Interviewer: The target is a DUF503 domain-containing protein: MVVGILRIKLLLRGCHSLKEKRRILRSLKDQIRGKFGVSVAETDSQDSWQTAEIGVAVVGSESPFVYDVLTTISNFTRLFRGAEVCDCRTEVVEPEPD

The starting binder is an antibody Fv: VH: QVQLQESGPGLVKPSETLSLTCTVSGFTDPVFVDHWVRQAPGKGLEWLGVINSDEWTAYNTPFTSRLTISVDTSKNQFSLKLSSVTAADTAVYYCARVFRLNKVHWGQGTLVTVSS VL: EIVLTQSPDFQSVTPKEKVTITCRASQSVGRSLHWYQQKPDQSPKLLIKHASPLLSGIPSRFSGSGSGTDFTLTINSLEAEDAATYYCQQFYDFRWTFGQGTKLEIK

In silico complex, binder last:
Amino acid sequence: MVVGILRIKLLLRGCHSLKEKRRILRSLKDQIRGKFGVSVAETDSQDSWQTAEIGVAVVGSESPFVYDVLTTISNFTRLFRGAEVCDCRTEVVEPEPD
Amino acid sequence: QVQLQESGPGLVKPSETLSLTCTVSGFTDPVFVDHWVRQAPGKGLEWLGVINSDEWTAYNTPFTSRLTISVDTSKNQFSLKLSSVTAADTAVYYCARVFRLNKVHWGQGTLVTVSS
Amino acid sequence: EIVLTQSPDFQSVTPKEKVTITCRASQSVGRSLHWYQQKPDQSPKLLIKHASPLLSGIPSRFSGSGSGTDFTLTINSLEAEDAATYYCQQFYDFRWTFGQGTKLEIK
């Protein structure tokens, strides 16, 4: 069993309110969820309406497959209009065998 | 089986626009990212730009003023237009499509020569 | 821009020898690095995804290793058909960049 974790830090340069931030992030999360069928959530709440962090989690049988899914999602997010990716961190964890 | 085929004129005059189309067959996934890459004779691979299935684009910096990439999902095609070409634009042009799960498919490549 | 630098640029090798090709990235790309083989008049062929896993149908004499900034492609017991140009490619960013290539020739 392999668990993939992707953390994406975002800058919302054209965002002027918390309401607009929530709308942009909801759109991004819904698209990731709909296109890729993965778990997505906001993972680091900051006071700024111009910054955000989202987290993605996926479970798979093999590391290369999980890594492919996460890389595809991170690059989709880099092309997403409405937010700029500042940082992406990918971690793939293989829990200890029984 | 997914196949990509580049098509367009093999010879383009200086100052004119290079125009290529990549036709994708055997594909049914609506989520994809399309790339154009070129290789000048005796040189390495150079990324030109990208368009995804939502028609969001990005271009390599030297080409931002001259390059347009487009996609026609109904025809399963994507295109490249490079304006104001010079002899330095002579290269083999490759199209590539990336499906979900980072599955990359390359075209055969087509040589475009820029010559008067 | 993430710059990839390969070493060597060119190597003439004897069959059955071990060949090591390196790729160094100007910033960390994690494991988001592919290796391609390109023979004359052909499109690039993906050999190794994510720095190390072999793809189905690729001979076991090929192996890859590394993460972050330093990567290697190894060919154990080189065969004549392995004469080609090899490229590393990062896909950490959708703005793909390639190493300058390593040309292998058989003596």

Where do they meet?

Designer: Mainly on the target's helices, around Lys35 and Phe36 and from Pro64 to Leu79, extending to loop residue Arg81 and strand residues Asp87 and Cys88. Target residues have no prefix, H: and L: mark the antibody's heavy and light chains, and numbering is sequential along each chain. All structures and outcomes here are computed, not measured.

Interviewer: H:Val33, in CDR-H1, has no stable contact. Is it true that H:Val33→Phe would leave binding unaffected?

Designer: No, predicted binding rises, and this becomes the running best. The ring lies against Thr72, Asn75, Phe76 and Leu79, probably filling space valine cannot reach. H:Val31 also gains contact with Phe36, and H:Val50 with Leu79.

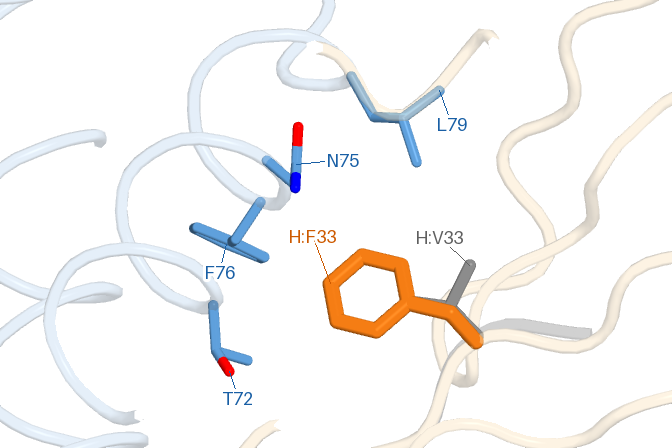
H:Val33→Phe, with the old side chain gray, the new one orange, and target residues Thr72, Asn75, Phe76 and Leu79 blue. The close-ups each come from a single predicted structure, whose polar contacts are dashed; some don't hold up in repeat predictions, and the text doesn't count them.

Interviewer: H:Arg100, in CDR-H3, touches Phe36 and hydrogen-bonds to Thr72 and the Lys35 backbone. Would H:Arg100→Glu disrupt binding?

Designer: No, modelled binding looks undisturbed, and the running best stands. Glutamate makes no lasting contact, but H:Leu101 settles against Asp68, Val69 and Thr72, which may compensate.

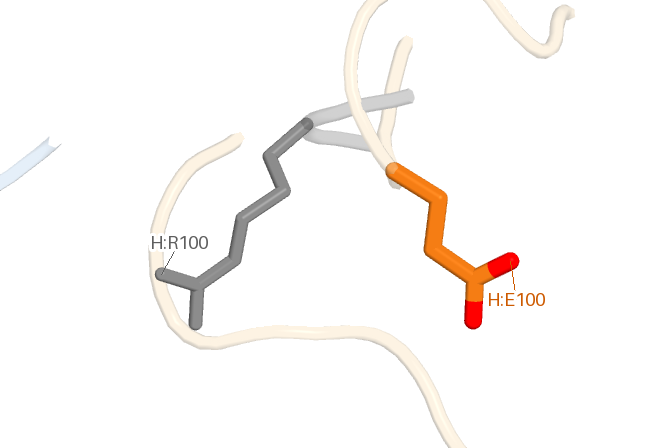
H:Arg100→Glu, with the old binder overlaid on the new pose and no target residue close enough to draw.

Interviewer: H:Asn52, in CDR-H2, touches Leu79, while L:Phe94, in CDR-L3, meets Asn75, Arg78 and Leu79. Is H:Asn52→Ile with L:Phe94→Val predicted to improve on the running best?

Designer: No, it is a large step backward. Isoleucine adds Phe76, valine loses Arg78, and the salt bridge from H:Asp54 to Lys35 disappears. CDR-H2 may be displaced, though this trial cannot separate the mutations.

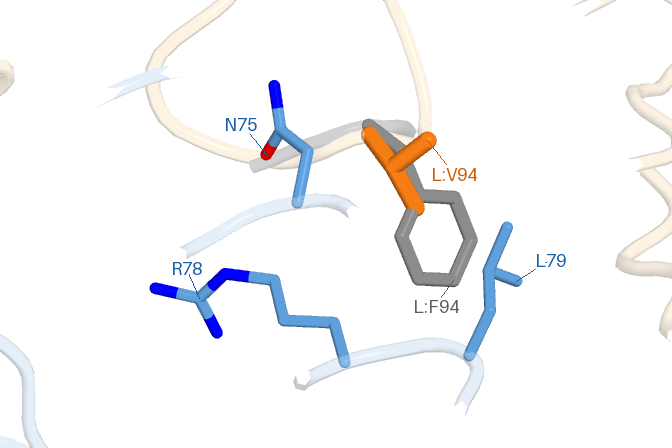
L:Phe94→Val beside Asn75, Arg78 and Leu79.

Interviewer: H:Asn102, in CDR-H3, touches Thr71 and hydrogen-bonds to Asp68 and Thr72. Would H:Asn102→Thr, with H:Asn52→Phe beside Leu79, leave binding unaffected?

Designer: No, predicted binding drops sharply. The variant cannot be placed reliably, so crowding at H:52 and lost hydrogen bonds at H:102 are only guesses.

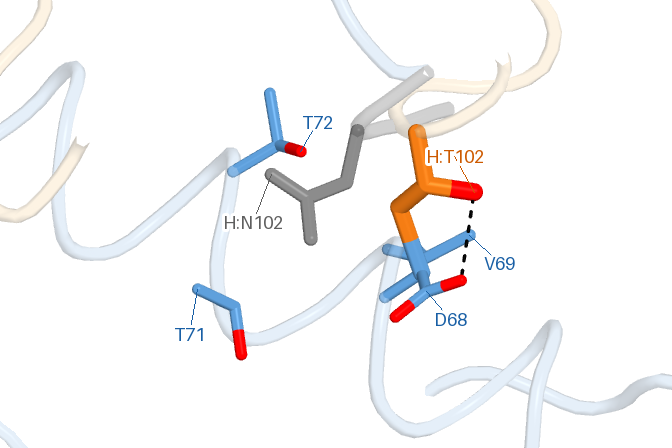
H:Asn102→Thr with Asp68, Val69, Thr71 and Thr72.

Interviewer: L:Tyr92, in CDR-L3, hydrogen-bonds to Arg78 and the Cys88 backbone. Would L:Tyr92→Phe disrupt binding?

Designer: No, computed binding holds. Phenylalanine only grazes Ser74, Asn75, Arg78 and Cys88, suggesting those bonds add little overall.

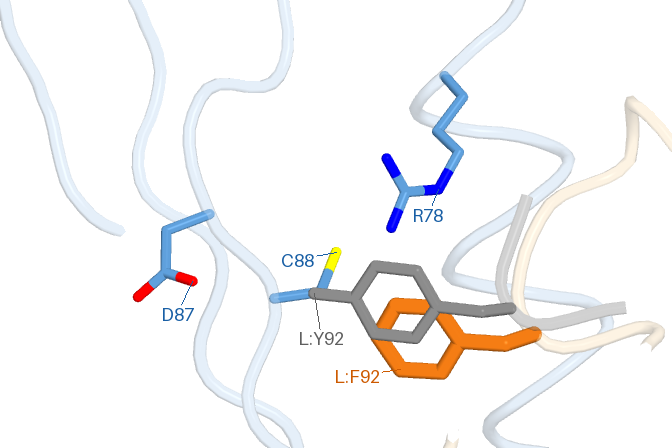
L:Tyr92→Phe near Arg78, Asp87 and Cys88.

Interviewer: L:Arg31, in CDR-L1, rests on Tyr67, and L:Asp93, in CDR-L3, forms a salt bridge with Arg78. Is L:Arg31→Lys with L:Asp93→Ile a predicted improvement?

Designer: No, it is roughly equal. Lysine lets go of Tyr67, while isoleucine still leans on Arg78. Nonpolar contact with arginine's long side chain may offset the missing charge pair.

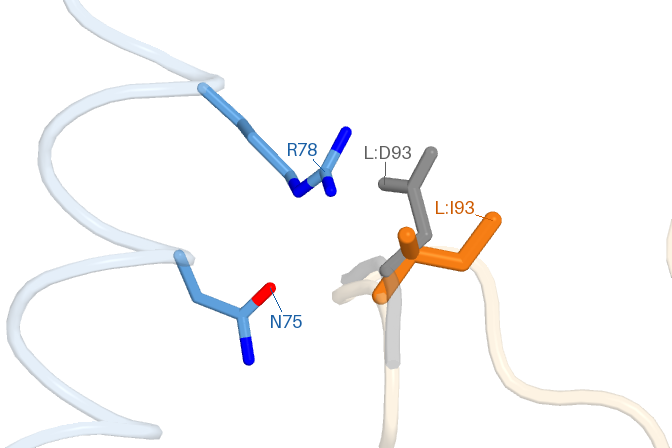
L:Asp93→Ile beside Asn75 and Arg78.

Interviewer: H:Trp56, in CDR-H2, covers Leu79, Phe80 and Arg81. Would binding be unaffected by H:Trp56→Val together with H:Asn52→Phe, also at Leu79?

Designer: No, it is expected to fall steeply. No dependable structure emerges to explain why, though the recurrence of H:Asn52→Phe casts suspicion on bulk there.

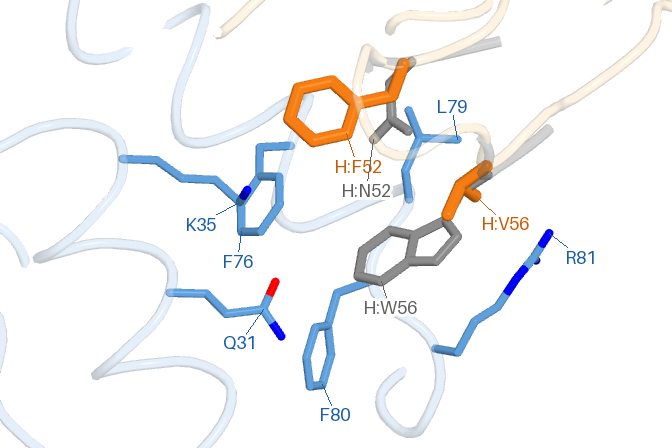
H:Trp56→Val and H:Asn52→Phe with Gln31, Lys35, Phe76, Leu79, Phe80 and Arg81.

Interviewer: Framework residue L:Lys49 pairs with Asp68, as L:Asp93 does with Arg78. Would L:Lys49→Arg with L:Asp93→Pro disrupt binding?

Designer: Yes, severely, in the prediction. Arginine keeps the Asp68 salt bridge, but proline scarcely reaches Asn75 and Arg78, and L:Phe91 loses its backbone hydrogen bond to Asn75. Proline's constrained backbone may distort CDR-L3, although arginine could contribute to the loss.

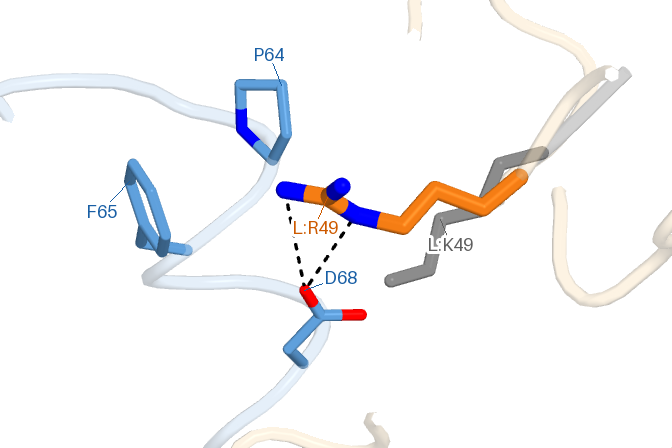
L:Lys49→Arg near Pro64, Phe65 and Asp68.

Interviewer: L:Asp93 and L:Phe94 both contact Arg78, and the latter also Asn75 and Leu79. Is L:Asp93→Lys with L:Phe94→Ser predicted to beat the running best?

Designer: No, it is a step backward. Serine adds hydrogen bonds to Asn75 but loses Arg78, while lysine brings a positive charge close to that arginine. Repulsion and reduced packing could both matter.

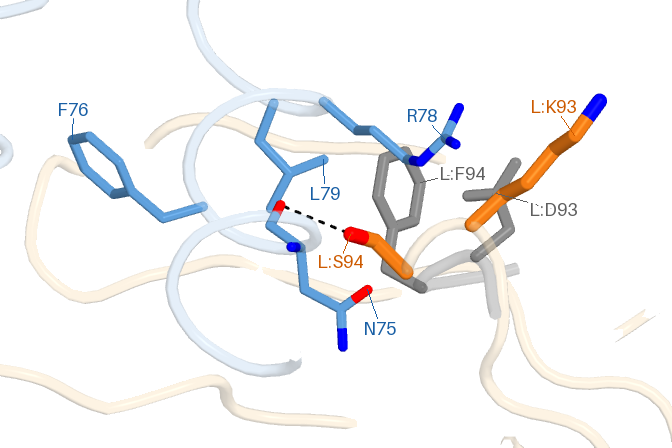
L:Phe94→Ser and L:Asp93→Lys with Asn75, Phe76, Arg78 and Leu79.

Interviewer: In CDR-H2, H:Glu55 has no persistent contact and H:Thr57 just brushes Leu79. Is it true that H:Glu55→Asp with H:Thr57→Asp would leave binding unaffected?

Designer: Yes, predicted binding is essentially unchanged. H:Asp55 stays free and H:Asp57 skims Leu79 and Arg81, so both seem peripheral.

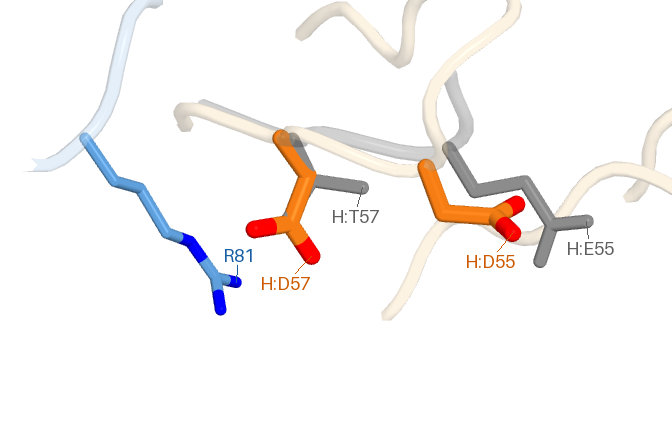
H:Thr57→Asp and H:Glu55→Asp with Arg81.

Interviewer: H:Phe99, in CDR-H3, grazes Thr72. Would H:Phe99→Tyr, with L:Asp93→Pro at the Arg78 salt bridge, disrupt binding?

Designer: Yes, modelled binding is badly disrupted. The placement is too uncertain to read contacts from. Proline is again a suspect, but it is not tested alone.

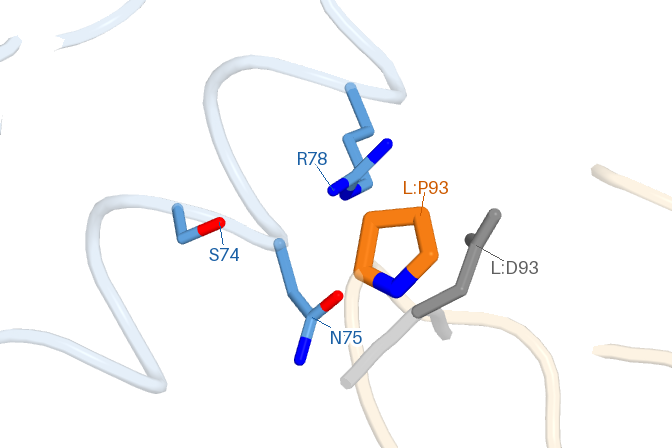
L:Asp93→Pro, overlaid on the earlier design's pose, with Ser74, Asn75 and Arg78.

Interviewer: L:Phe91, in CDR-L3, touches Thr71 and bonds to Asn75 through its own backbone. H:Trp56 lies across Leu79, Phe80 and Arg81. Would H:Trp56→Asn with L:Phe91→Asp leave binding unaffected?

Designer: No, predicted binding rises greatly, and both join the running best. H:Asn56 hydrogen-bonds to the Leu79 backbone and touches Arg81. L:Asp91 keeps the Asn75 bond, while L:His50 and L:Pro53 gain contact with Pro64. Smaller polar residues may let the antibody seat better, but neither mutation can be credited alone.

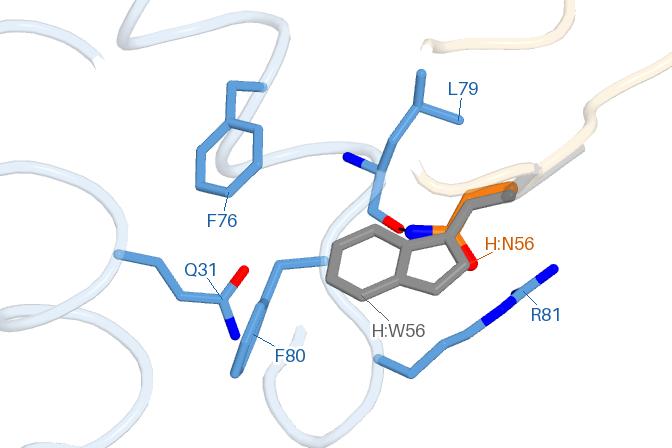
H:Trp56→Asn with Gln31, Phe76, Leu79, Phe80 and Arg81.

Interviewer: L:Phe94 still sits against Asn75, Arg78 and Leu79. Would L:Phe94→Val by itself disrupt binding?

Designer: No, it enhances computed binding and is carried forward. Valine keeps those contacts and the backbone bond to Asn75, while L:Tyr92 gains a hydrogen bond to Asp87 and packing against Cys88. A compact nonpolar residue probably lets the loop fit better. This points toward H:Asn52→Ile as the trouble in the earlier pairing, though the background differs.

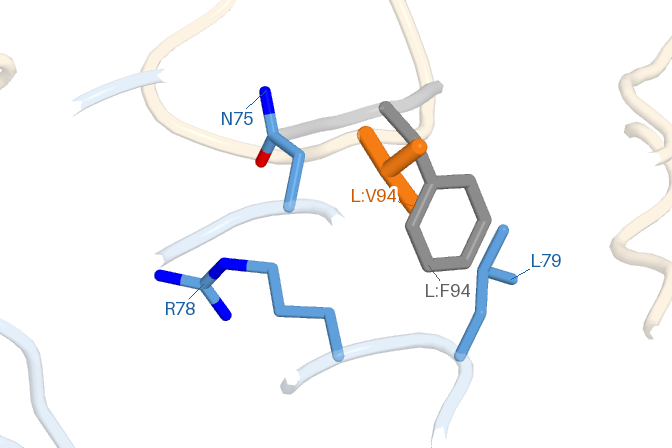
L:Phe94→Val with Asn75, Arg78 and Leu79.

Interviewer: H:Arg100 engages Lys35, Phe36 and Thr72. Is H:Arg100→Lys predicted to be an improvement?

Designer: No, it is about level, so arginine stays. Lysine reproduces the contacts, plausibly because it is also long and positively charged.

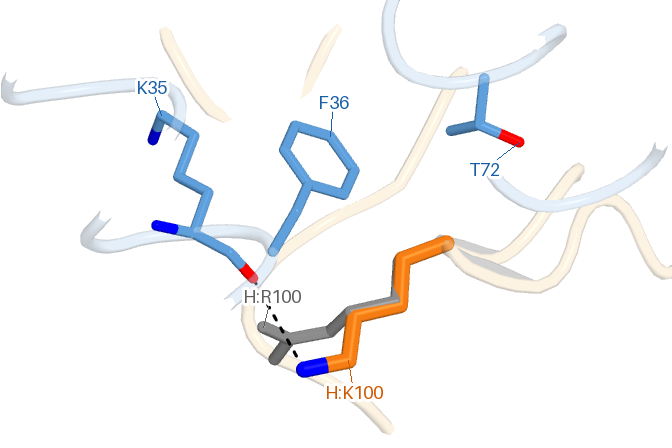
H:Arg100→Lys beside Lys35, Phe36 and Thr72.

Interviewer: H:Asn52 touches Leu79, and H:Phe99 skims Thr72. Would H:Asn52→Ser with H:Phe99→Asp leave binding unaffected?

Designer: Yes, essentially, in the prediction. The new residues only brush those partners, and some contacts with Asn75 and Phe65 vanish elsewhere. The contacts don't explain why this costs so little.

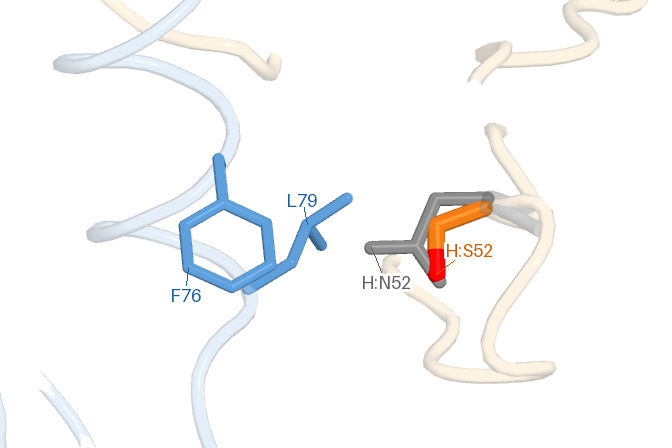
H:Asn52→Ser near Phe76 and Leu79.

Interviewer: H:Val104, in CDR-H3, has no stable contact, and L:Pro53, in CDR-L2, rests on Pro64. Would H:Val104→Ile with L:Pro53→Tyr disrupt binding?

Designer: No, modelled binding looks undisturbed. Isoleucine stays clear, while tyrosine spreads over Ser63, Pro64 and Tyr67. The salt bridge from L:Asp93 to Arg78 is lost, perhaps cancelling any gain.

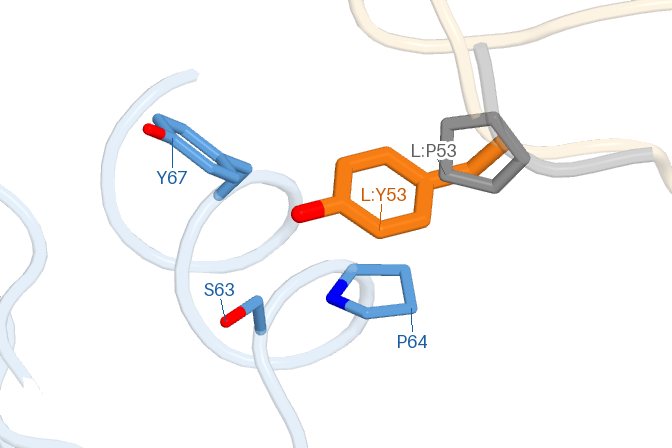
L:Pro53→Tyr with Ser63, Pro64 and Tyr67.

Interviewer: L:Tyr92 now hydrogen-bonds to Arg78, Asp87 and Cys88. Is L:Tyr92→Lys expected to improve on the running best?

Designer: No, it is roughly equal. Lysine retains the Arg78 and Cys88 bonds, which may suffice, although the Asp87 bond and the L:Asp93 salt bridge go.

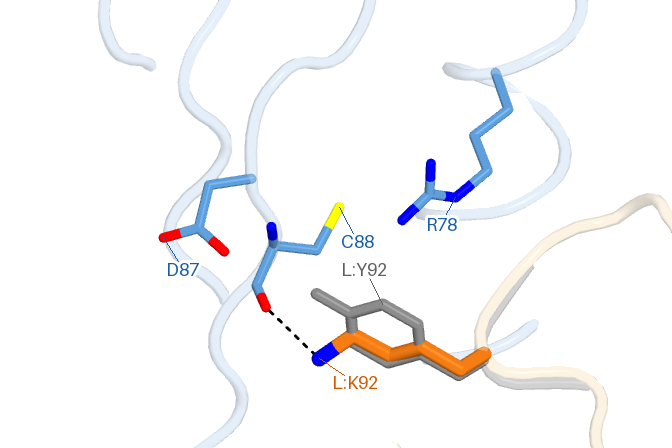
L:Tyr92→Lys beside Arg78, Asp87 and Cys88.

Interviewer: H:Val31, in CDR-H1, lies against Lys35 and Phe36. Is it true that H:Val31→Phe would leave binding unaffected?

Designer: Yes, predicted binding hardly moves. The ring also reaches Thr72 and Phe76, but H:Phe33 already touches them, so there may be little left to bury.

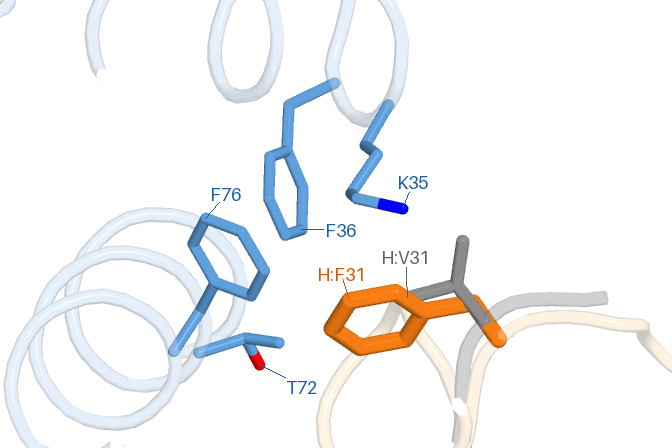
H:Val31→Phe with Lys35, Phe36, Thr72 and Phe76.

Interviewer: Which design ranks highest overall?

Designer: The one carrying H:Val33→Phe, H:Trp56→Asn, L:Phe91→Asp and L:Phe94→Val. It is predicted to bind far better than the start, with a confidently modelled interface.

Its sequence is: VH: QVQLQESGPGLVKPSETLSLTCTVSGFTDPVFFDHWVRQAPGKGLEWLGVINSDENTAYNTPFTSRLTISVDTSKNQFSLKLSSVTAADTAVYYCARVFRLNKVHWGQGTLVTVSS VL: EIVLTQSPDFQSVTPKEKVTITCRASQSVGRSLHWYQQKPDQSPKLLIKHASPLLSGIPSRFSGSGSGTDFTLTINSLEAEDAATYYCQQDYDVRWTFGQGTKLEIK

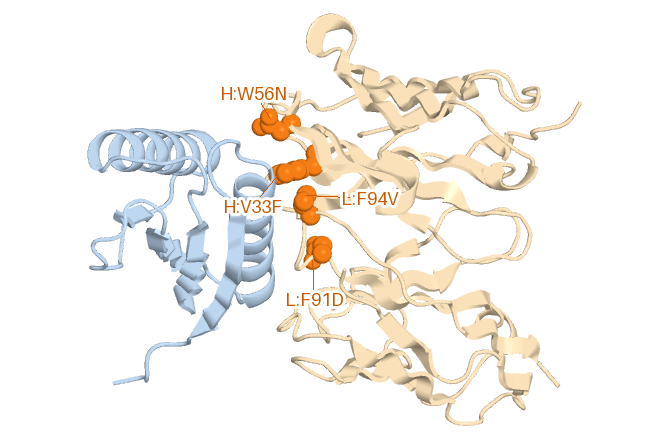
The whole final complex, with the target pale blue, the binder pale orange, and side chains that differ from the start as orange spheres.

Interviewer: What does this target want from a binder?

Designer: The predictions favor well-fitted nonpolar packing on the helix from Thr72 to Leu79, with an aromatic ring at H:33 and a compact valine at L:94. They also favor asparagine at H:56 and aspartate at L:91 over large aromatics, judged only as a pair.

Around that core, the best design keeps H:Asp54 paired with Lys35, and L:Lys49, L:His50 and H:Asn102 bonded to Asp68, though none is tested alone. H:100 and L:92 tolerate quite different side chains, and added rings at H:31 or L:53 show no clear benefit.

On the evidence of paired mutations, the predictions favor keeping H:52 small and polar, and avoiding proline at L:93 or a positive charge there facing Arg78.